Mutational analysis of a minibinder against an Agenet domain-containing protein

An exposed valine on a β-strand marks this site, offering a nonpolar foothold on a surface bordered by arginines. The target is an Agenet domain-containing protein from Pentapetalae, possibly represented here by a single domain, and the binder is a helical minibinder of 64 residues. All structures and binding effects are computed, not measured.

Target sequence: MAFKLNDLVEICKKEERFSGVYYTAILLAAVGRKRYLVRYENRFNEDGSRFLTEAVDSDEIRPSPPQPSGYNFAVAERVEAFVDFAWRVGTVIRKVDPNYYVKLDCNGKEHHCPFFKVRRHLEWQNGTWLSPATGSESSQENRSERGDQPEDPGN

Starting binder sequence: MAARDYSLEELEDIFFILFKAAEEDEDVDFEEIARQLGFTGSSLRYFWSVARRFYREYRRRRRQ

Modelled complex:
Amino acid sequence: MAFKLNDLVEICKKEERFSGVYYTAILLAAVGRKRYLVRYENRFNEDGSRFLTEAVDSDEIRPSPPQPSGYNFAVAERVEAFVDFAWRVGTVIRKVDPNYYVKLDCNGKEHHCPFFKVRRHLEWQNGTWLSPATGSESSQENRSERGDQPEDPGN
Amino acid sequence: MAARDYSLEELEDIFFILFKAAEEDEDVDFEEIARQLGFTGSSLRYFWSVARRFYREYRRRRRQ
Repeated sequence: MAFKLNDLVEICKKEERFSGVYYTAILLAAVGRKRYLVRYENRFNEDGSRFLTEAVDSDEIRPSPPQPSGYNFAVAERVEAFVDFAWRVGTVIRKVDPNYYVKLDCNGKEHHCPFFKVRRHLEWQNGTWLSPATGSESSQENRSERGDQPEDPGN
Repeated sequence: MAARDYSLEELEDIFFILFKAAEEDEDVDFEEIARQLGFTGSSLRYFWSVARRFYREYRRRRRQ
């Protein structure tokens, strides 16, 4: 079983505007065979009074990604940057030690990101983490996943 | 999570989600969901009492 109740998970909604956008949420319950009830950590309901709770499809949810040691990303590397309450896929376009400028896929804009708000871009497919920027693999998934500790976007 | 971790407002949100889901999927199991949310024993009676209350409101709002 890939998910435990009350674990932090990540949600990428199918709508095109959320492509490459991952929100952190807490898994509350399975709803039927194909959906999960989640409560977001960073996404508020319509009137802003509490965090949003919703049912998401099983293909919109993934575990918290592994946190590899090291945070030295190269120019042109595909990364995820924490901007506007979500991890957003983008590309490192410049480094100003120890921080990065990342161009976000979702809006095409450059963002200055502190090092602790940038992580590797990984995709969750068929129960496995893949690095699509390499297409190449080699995923040595030997790198033990340190834990399932959710990433705290507000570090 | 335990029953006491949910405000009544959160439960209203949850029940509206569940009632809509149940209209779309026959496999939604409210008793199992209650257990997963932490409603057990005497708190399960509370869960169902709140469910009945919010179902009446859910039906009313869908007429709009």

The valine is target Val31, initially covered by binder Leu18, Val28 and Ile33. Binder Ile14 and Ile17, on helix 1, rest against target Leu37, while helix 2 reaches target Leu5 and Leu28 through Ala30. Binder Glu10, Asp13, Glu24 and Asp27 pair with target Arg39, Arg50, Arg35 and Arg33, respectively. Each trial mutates the working design, the best binder so far, and is compared with it.

1. E10W and A21E both lie in helix 1. Binder Glu10 forms a salt bridge with target Arg39, and Ala21 only grazes target Val31 and Arg35. The variant's engagement with the target likely intensifies, and it becomes the working design. Trp10 lies against target Leu28 and Arg39 and hydrogen-bonds to Thr53. Glu21 reaches target Val31 and Ala55 and takes over the Arg35 salt bridge from binder Glu24, while binder Asp25 gains a hydrogen bond to the target Arg33 backbone. Both larger side chains plausibly fill unused space, but this trial cannot divide the credit.

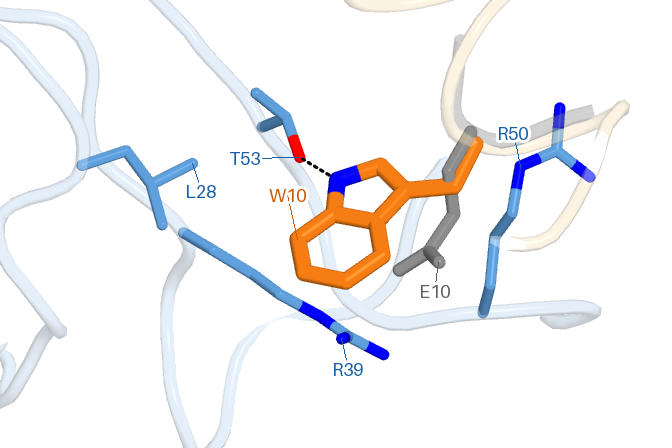
E10W beside target Leu28, Arg39, Arg50 and Thr53, with the old side chain gray, the new one orange and target residues blue. Throughout, dashed lines are the polar contacts of just the one model drawn; the discussion ignores those that don't recur across predictions.

2. E21G, D27N, V28M and Q36G are made together. Binder Glu21 and Asp27 pair with target Arg35 and Arg33, and Val28 touches target Val31. Binder Gln36 rests on target Leu5 and Ala29 and hydrogen-bonds to the Ala30 backbone. The set appears strongly detrimental to predicted binding. No reliable binding mode emerges. Removing both acids and placing glycines in two helices could each be costly.

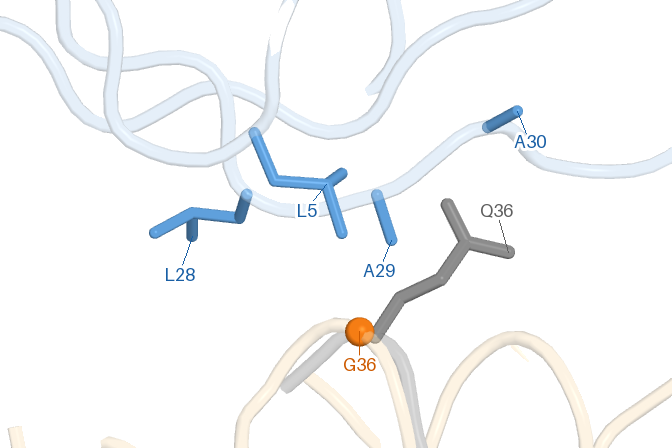
Q36G with target Leu5, Leu28, Ala29 and Ala30.

3. W10M and E21Q replace the binder tryptophan contacting target Leu28, Arg39 and Thr53, and the glutamate contacting Val31, Arg35 and Ala55. The pair is predicted to leave a much weaker binder, which cannot be placed on the target with confidence. Glutamine keeps the reach of glutamate without its charge, and methionine has no ring, so either change may contribute.

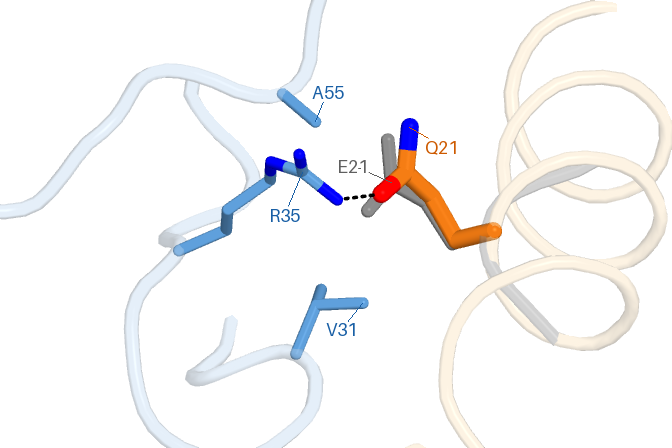
E21Q with target Val31, Arg35 and Ala55.

4. W10M alone removes the indole that covers target Leu28 and Arg39 and hydrogen-bonds to Thr53. Introduced into the binder, it gives a modelled affinity that is compromised. Met10 retains only the Arg39 contact, suggesting that the ring's breadth and its NH donor are useful here. The milder loss than in trial 3 implicates E21Q in that result.

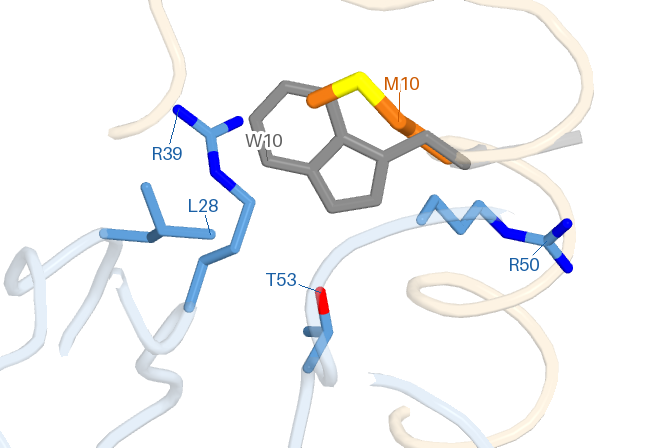
W10M with target Leu28, Arg39, Arg50 and Thr53.

5. W10M, F15L, E21Q and A34G are combined. Binder Trp10 sits by target Leu28, Arg39 and Thr53 and Glu21 pairs with Arg35, whereas binder Phe15 and Ala34 have no persistent target contact. This variant's engagement likely fades sharply, and its position on the target is uncertain. The pair from trial 3 could account for this, so little is learned about positions 15 and 34.

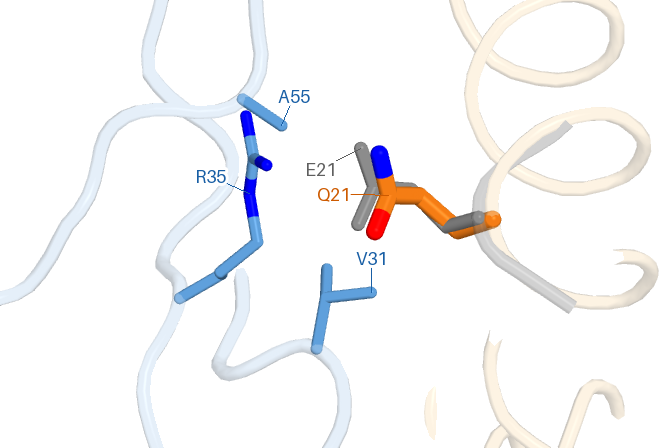
E21Q shown against target Val31, Arg35 and Ala55.

6. E21A restores the original alanine in place of the glutamate that touches target Val31 and Ala55 and pairs with Arg35. It appears highly detrimental to computed binding, with no credible complex obtained. Alanine offers neither the reach nor the charge. Since Trp10 is still present, the gain in trial 1 seems to depend on Glu21.

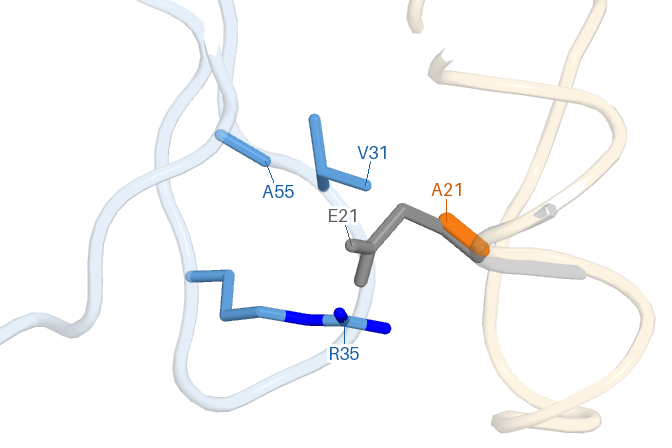
E21A with target Val31, Arg35 and Ala55.

7. M1Y and E21R alter the binder's first residue, which makes a backbone hydrogen bond to target Asn6, and the partner of target Arg35. They are expected to leave a far weaker binder. No dependable docking is found. Arg21 would put a positive charge beside target Arg35, consistent with a need for an acid there, although the effect of M1Y is not separated.

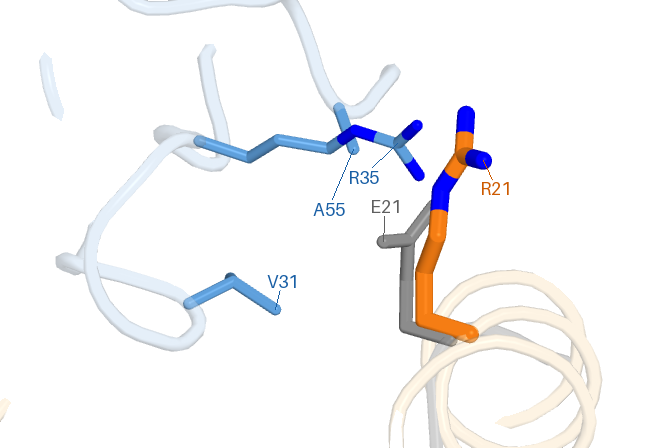
E21R with target Val31, Arg35 and Ala55.

8. I17V shortens a binder side chain resting on target Leu37, Thr53 and Glu54, and E32A removes a helix 2 acid with no steady target contact. Introduced together, they give a predicted affinity that is reduced. Val17 keeps those neighbours and adds target Ala55, and Ala32 stays clear of the target. However, binder Trp10 loses target Leu28 and its hydrogen bond to Thr53, and binder Asp27 packs less against target Arg33. The smaller valine may reseat helix 1, though E32A could also contribute.

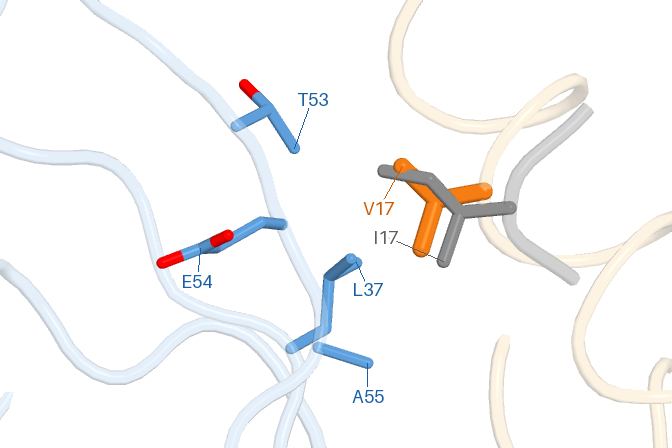
I17V with target Leu37, Thr53, Glu54 and Ala55.

9. E9D, A22R, R35E and R62K are spread over all three binder helices. Of the old residues, only Glu9 steadily touches the target, at Arg50. The variant's engagement likely intensifies greatly, and all four mutations enter the working design. Asp9 still touches target Arg50, and the other new residues make no lasting contact. Binder Asp25 loses its hydrogen bond to target Arg33, and Asp27 loses its packing there. These contacts do not explain the gain, which might arise from the binder's fold or charge distribution.

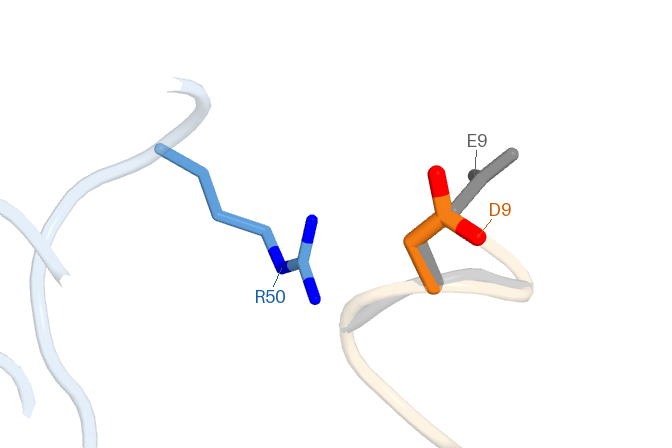
E9D with target Arg50.

10. F30L replaces a helix 2 phenylalanine that makes no sustained contact with the target. It appears beneficial to predicted binding and is carried forward. Leu30 is likewise out of contact, but binder Glu21 now packs against target Arg35 in addition to pairing with it. A small adjustment between the binder's helices is a possible explanation.

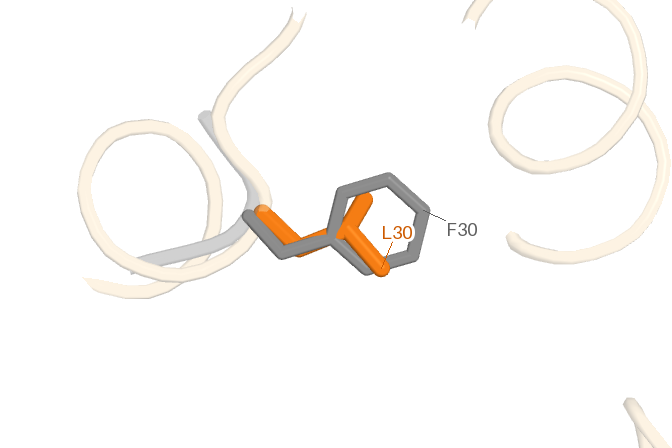
F30L, with no target residue near enough to be drawn.

11. D13N, I17E, D27G and L37I are tested together. Binder Asp13 and Asp27 pair with target Arg50 and Arg33, Ile17 covers target Leu37, Thr53 and Glu54, and binder Leu37 meets target Leu28. The mutations are predicted to leave a much poorer binder, without a well-defined binding mode. Both ion pairs are forfeited, and Glu17 would bring an acid against a leucine and near target Glu54. Any of these could be responsible.

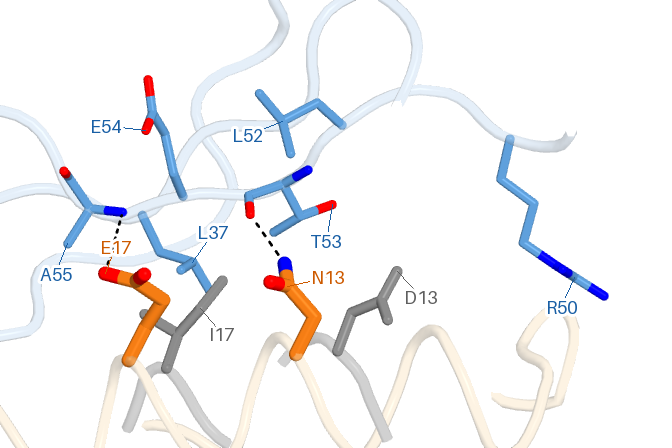
I17E and D13N with target Leu37, Arg50, Leu52, Thr53, Glu54 and Ala55.

12. M1L, D9Y, D13Y and I33M are combined. Binder Met1 only brushes target Asn6 and Leu28, Asp9 touches target Arg50, Asp13 forms a salt bridge with that arginine, and Ile33 lies on target Val31. Introduced into the binder, the set gives a computed affinity that is severely compromised. The complex cannot be modelled confidently. Exchanging both acids near Arg50 for bulky neutral rings is a plausible cause, though it is not isolated.

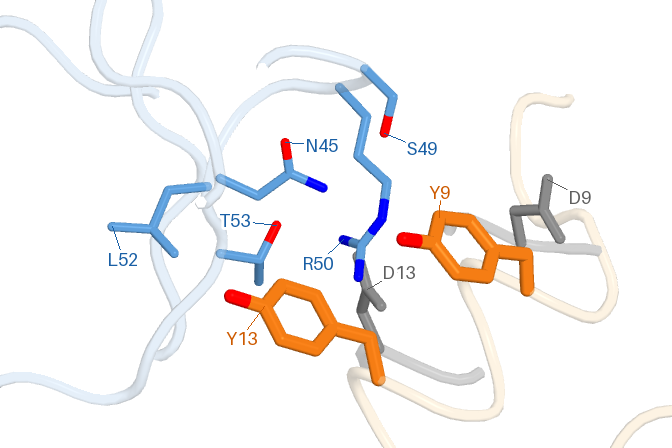
D13Y and D9Y with target Asn45, Ser49, Arg50, Leu52 and Thr53.

13. I17S and Q36E change the binder isoleucine over target Leu37, Thr53 and Glu54, and the glutamine that touches Leu5 and Ala29 and bonds to the Ala30 backbone. Engagement with the target likely fades markedly, and no trustworthy placement remains. Serine would supply little nonpolar surface, and glutamate cannot donate a hydrogen bond as glutamine can, so either mutation may matter.

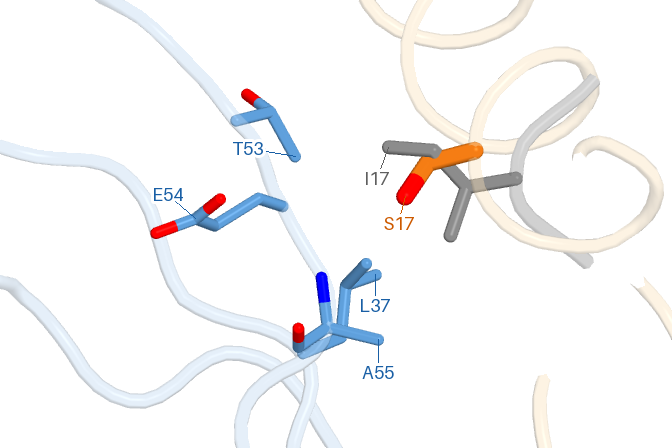
I17S with target Leu37, Thr53, Glu54 and Ala55.

14. I17R, L18W, Q36M and L37I span helices 1 and 2. Binder Ile17 contacts target Leu37, Thr53 and Glu54, Leu18 contacts Val31, Gln36 contacts Leu5, Ala29 and Ala30, and binder Leu37 contacts target Leu28. The combination appears very detrimental to modelled binding and yields no convincing complex. Arginine and tryptophan may crowd the nonpolar patch, while methionine gives up the glutamine's hydrogen bond. Their individual effects are unresolved.

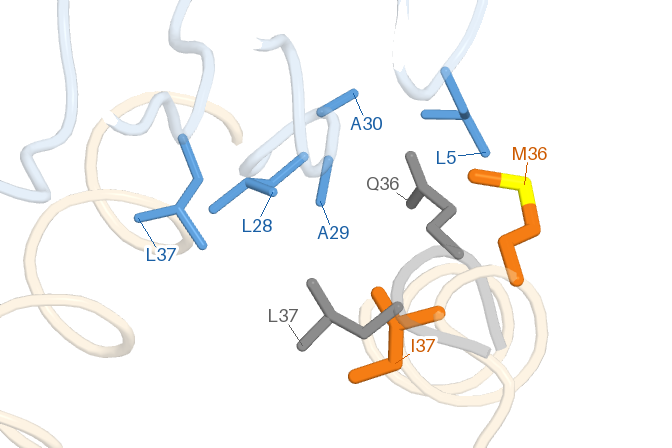
Q36M and L37I with target Leu5, Leu28, Ala29, Ala30 and Leu37.

15. D13W alone replaces the binder aspartate that forms a salt bridge with target Arg50. It is predicted to leave a far weaker binder, with no secure position on the target. Lost charge, added bulk or both may be at fault. The asparagine and tyrosine variants, though accompanied by other mutations, also fit a preference for a small acid here.

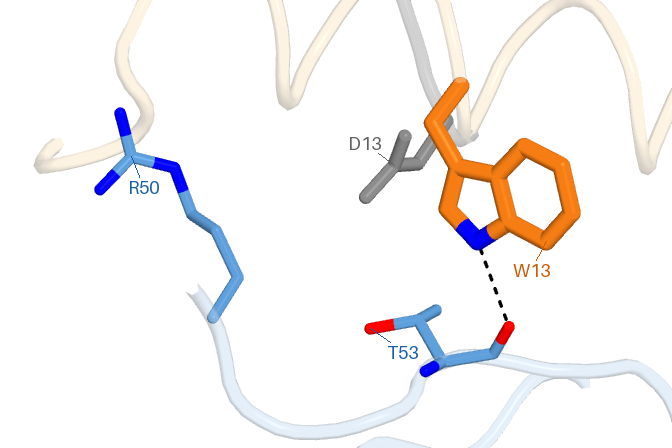
D13W with target Arg50 and Thr53.

16. L18K and E21Q affect binder residues that both touch target Val31, with Glu21 also meeting Ala55 and pairing with Arg35. Introduced together, they give an expected affinity that is greatly diminished. The binding mode is again undetermined. Lysine would place a charge against the valine, but every variant lacking Glu21 since trial 1 has fared similarly, so the cost of L18K itself is unknown.

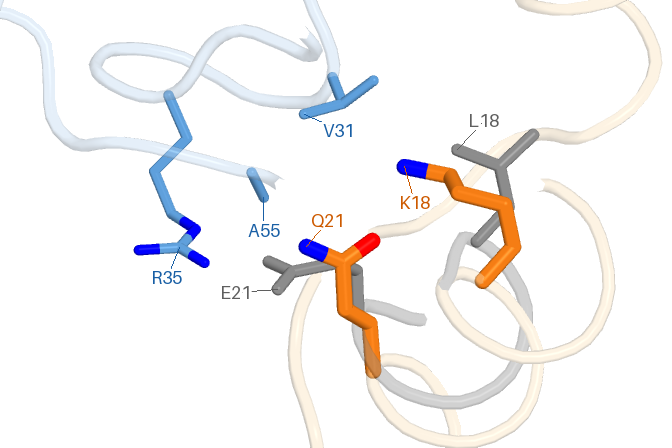
E21Q and L18K with target Val31, Arg35 and Ala55.

17. D9E returns binder position 9, where aspartate touches target Arg50, to its original glutamate. The variant's engagement likely remains steady, and the working design is unchanged. Glu9 makes the same contact, so either acid seems adequate. This suggests that the gain in trial 9 came from one or more of A22R, R35E and R62K.

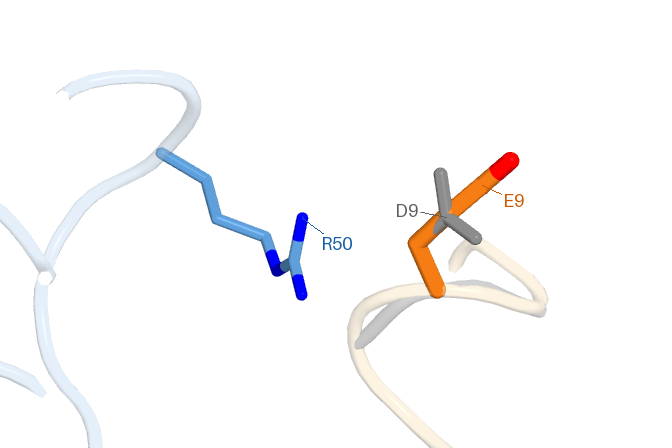
D9E with target Arg50.

The best design overall is that of trial 10, carrying E9D, E10W, A21E, A22R, F30L, R35E and R62K. It is predicted to bind far better than the starting binder, and its interface is modelled with confidence.

Final binder sequence: MAARDYSLDWLEDIFFILFKEREEDEDVDLEEIAEQLGFTGSSLRYFWSVARRFYREYRRRKRQ

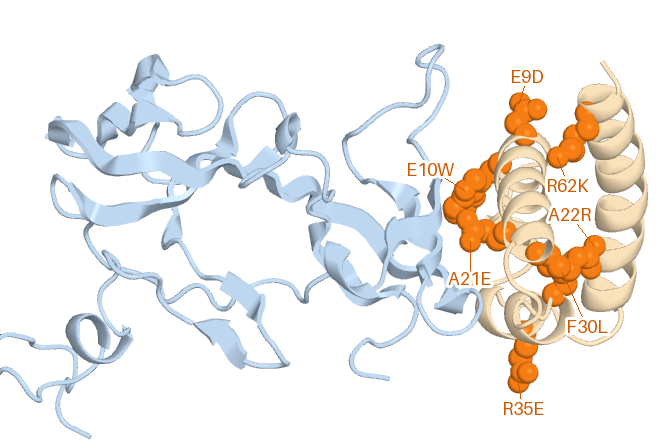
The final complex, with the target pale blue, the binder pale orange and side chains that differ from the start shown as orange spheres.

For this target, the predictions favor a nonpolar centre flanked by acids that meet the arginines. The clearest evidence, from single mutations, supports binder Glu21 against target Arg35, Asp13 against Arg50, and Trp10 across Leu28, Arg39 and Thr53. Position 9 accepts either acid.

Combined mutations give less direct support for keeping binder Ile17 on target Leu37; Leu18, Val28 and Ile33 around target Val31; binder Leu37 on target Leu28; Asp27 beside target Arg33; and Gln36 at the target Ala30 backbone. Binder Ile14 also lies on target Leu37 but is untested. Away from the interface, the predictions favor binder Leu30 and the set of Arg22, Glu35 and Lys62, for reasons the contacts leave unclear. They disfavor neutral or positive residues at position 21, bulky neutral ones at 13, loss of the ring at 10 and, more tentatively, smaller, polar or charged residues at 17.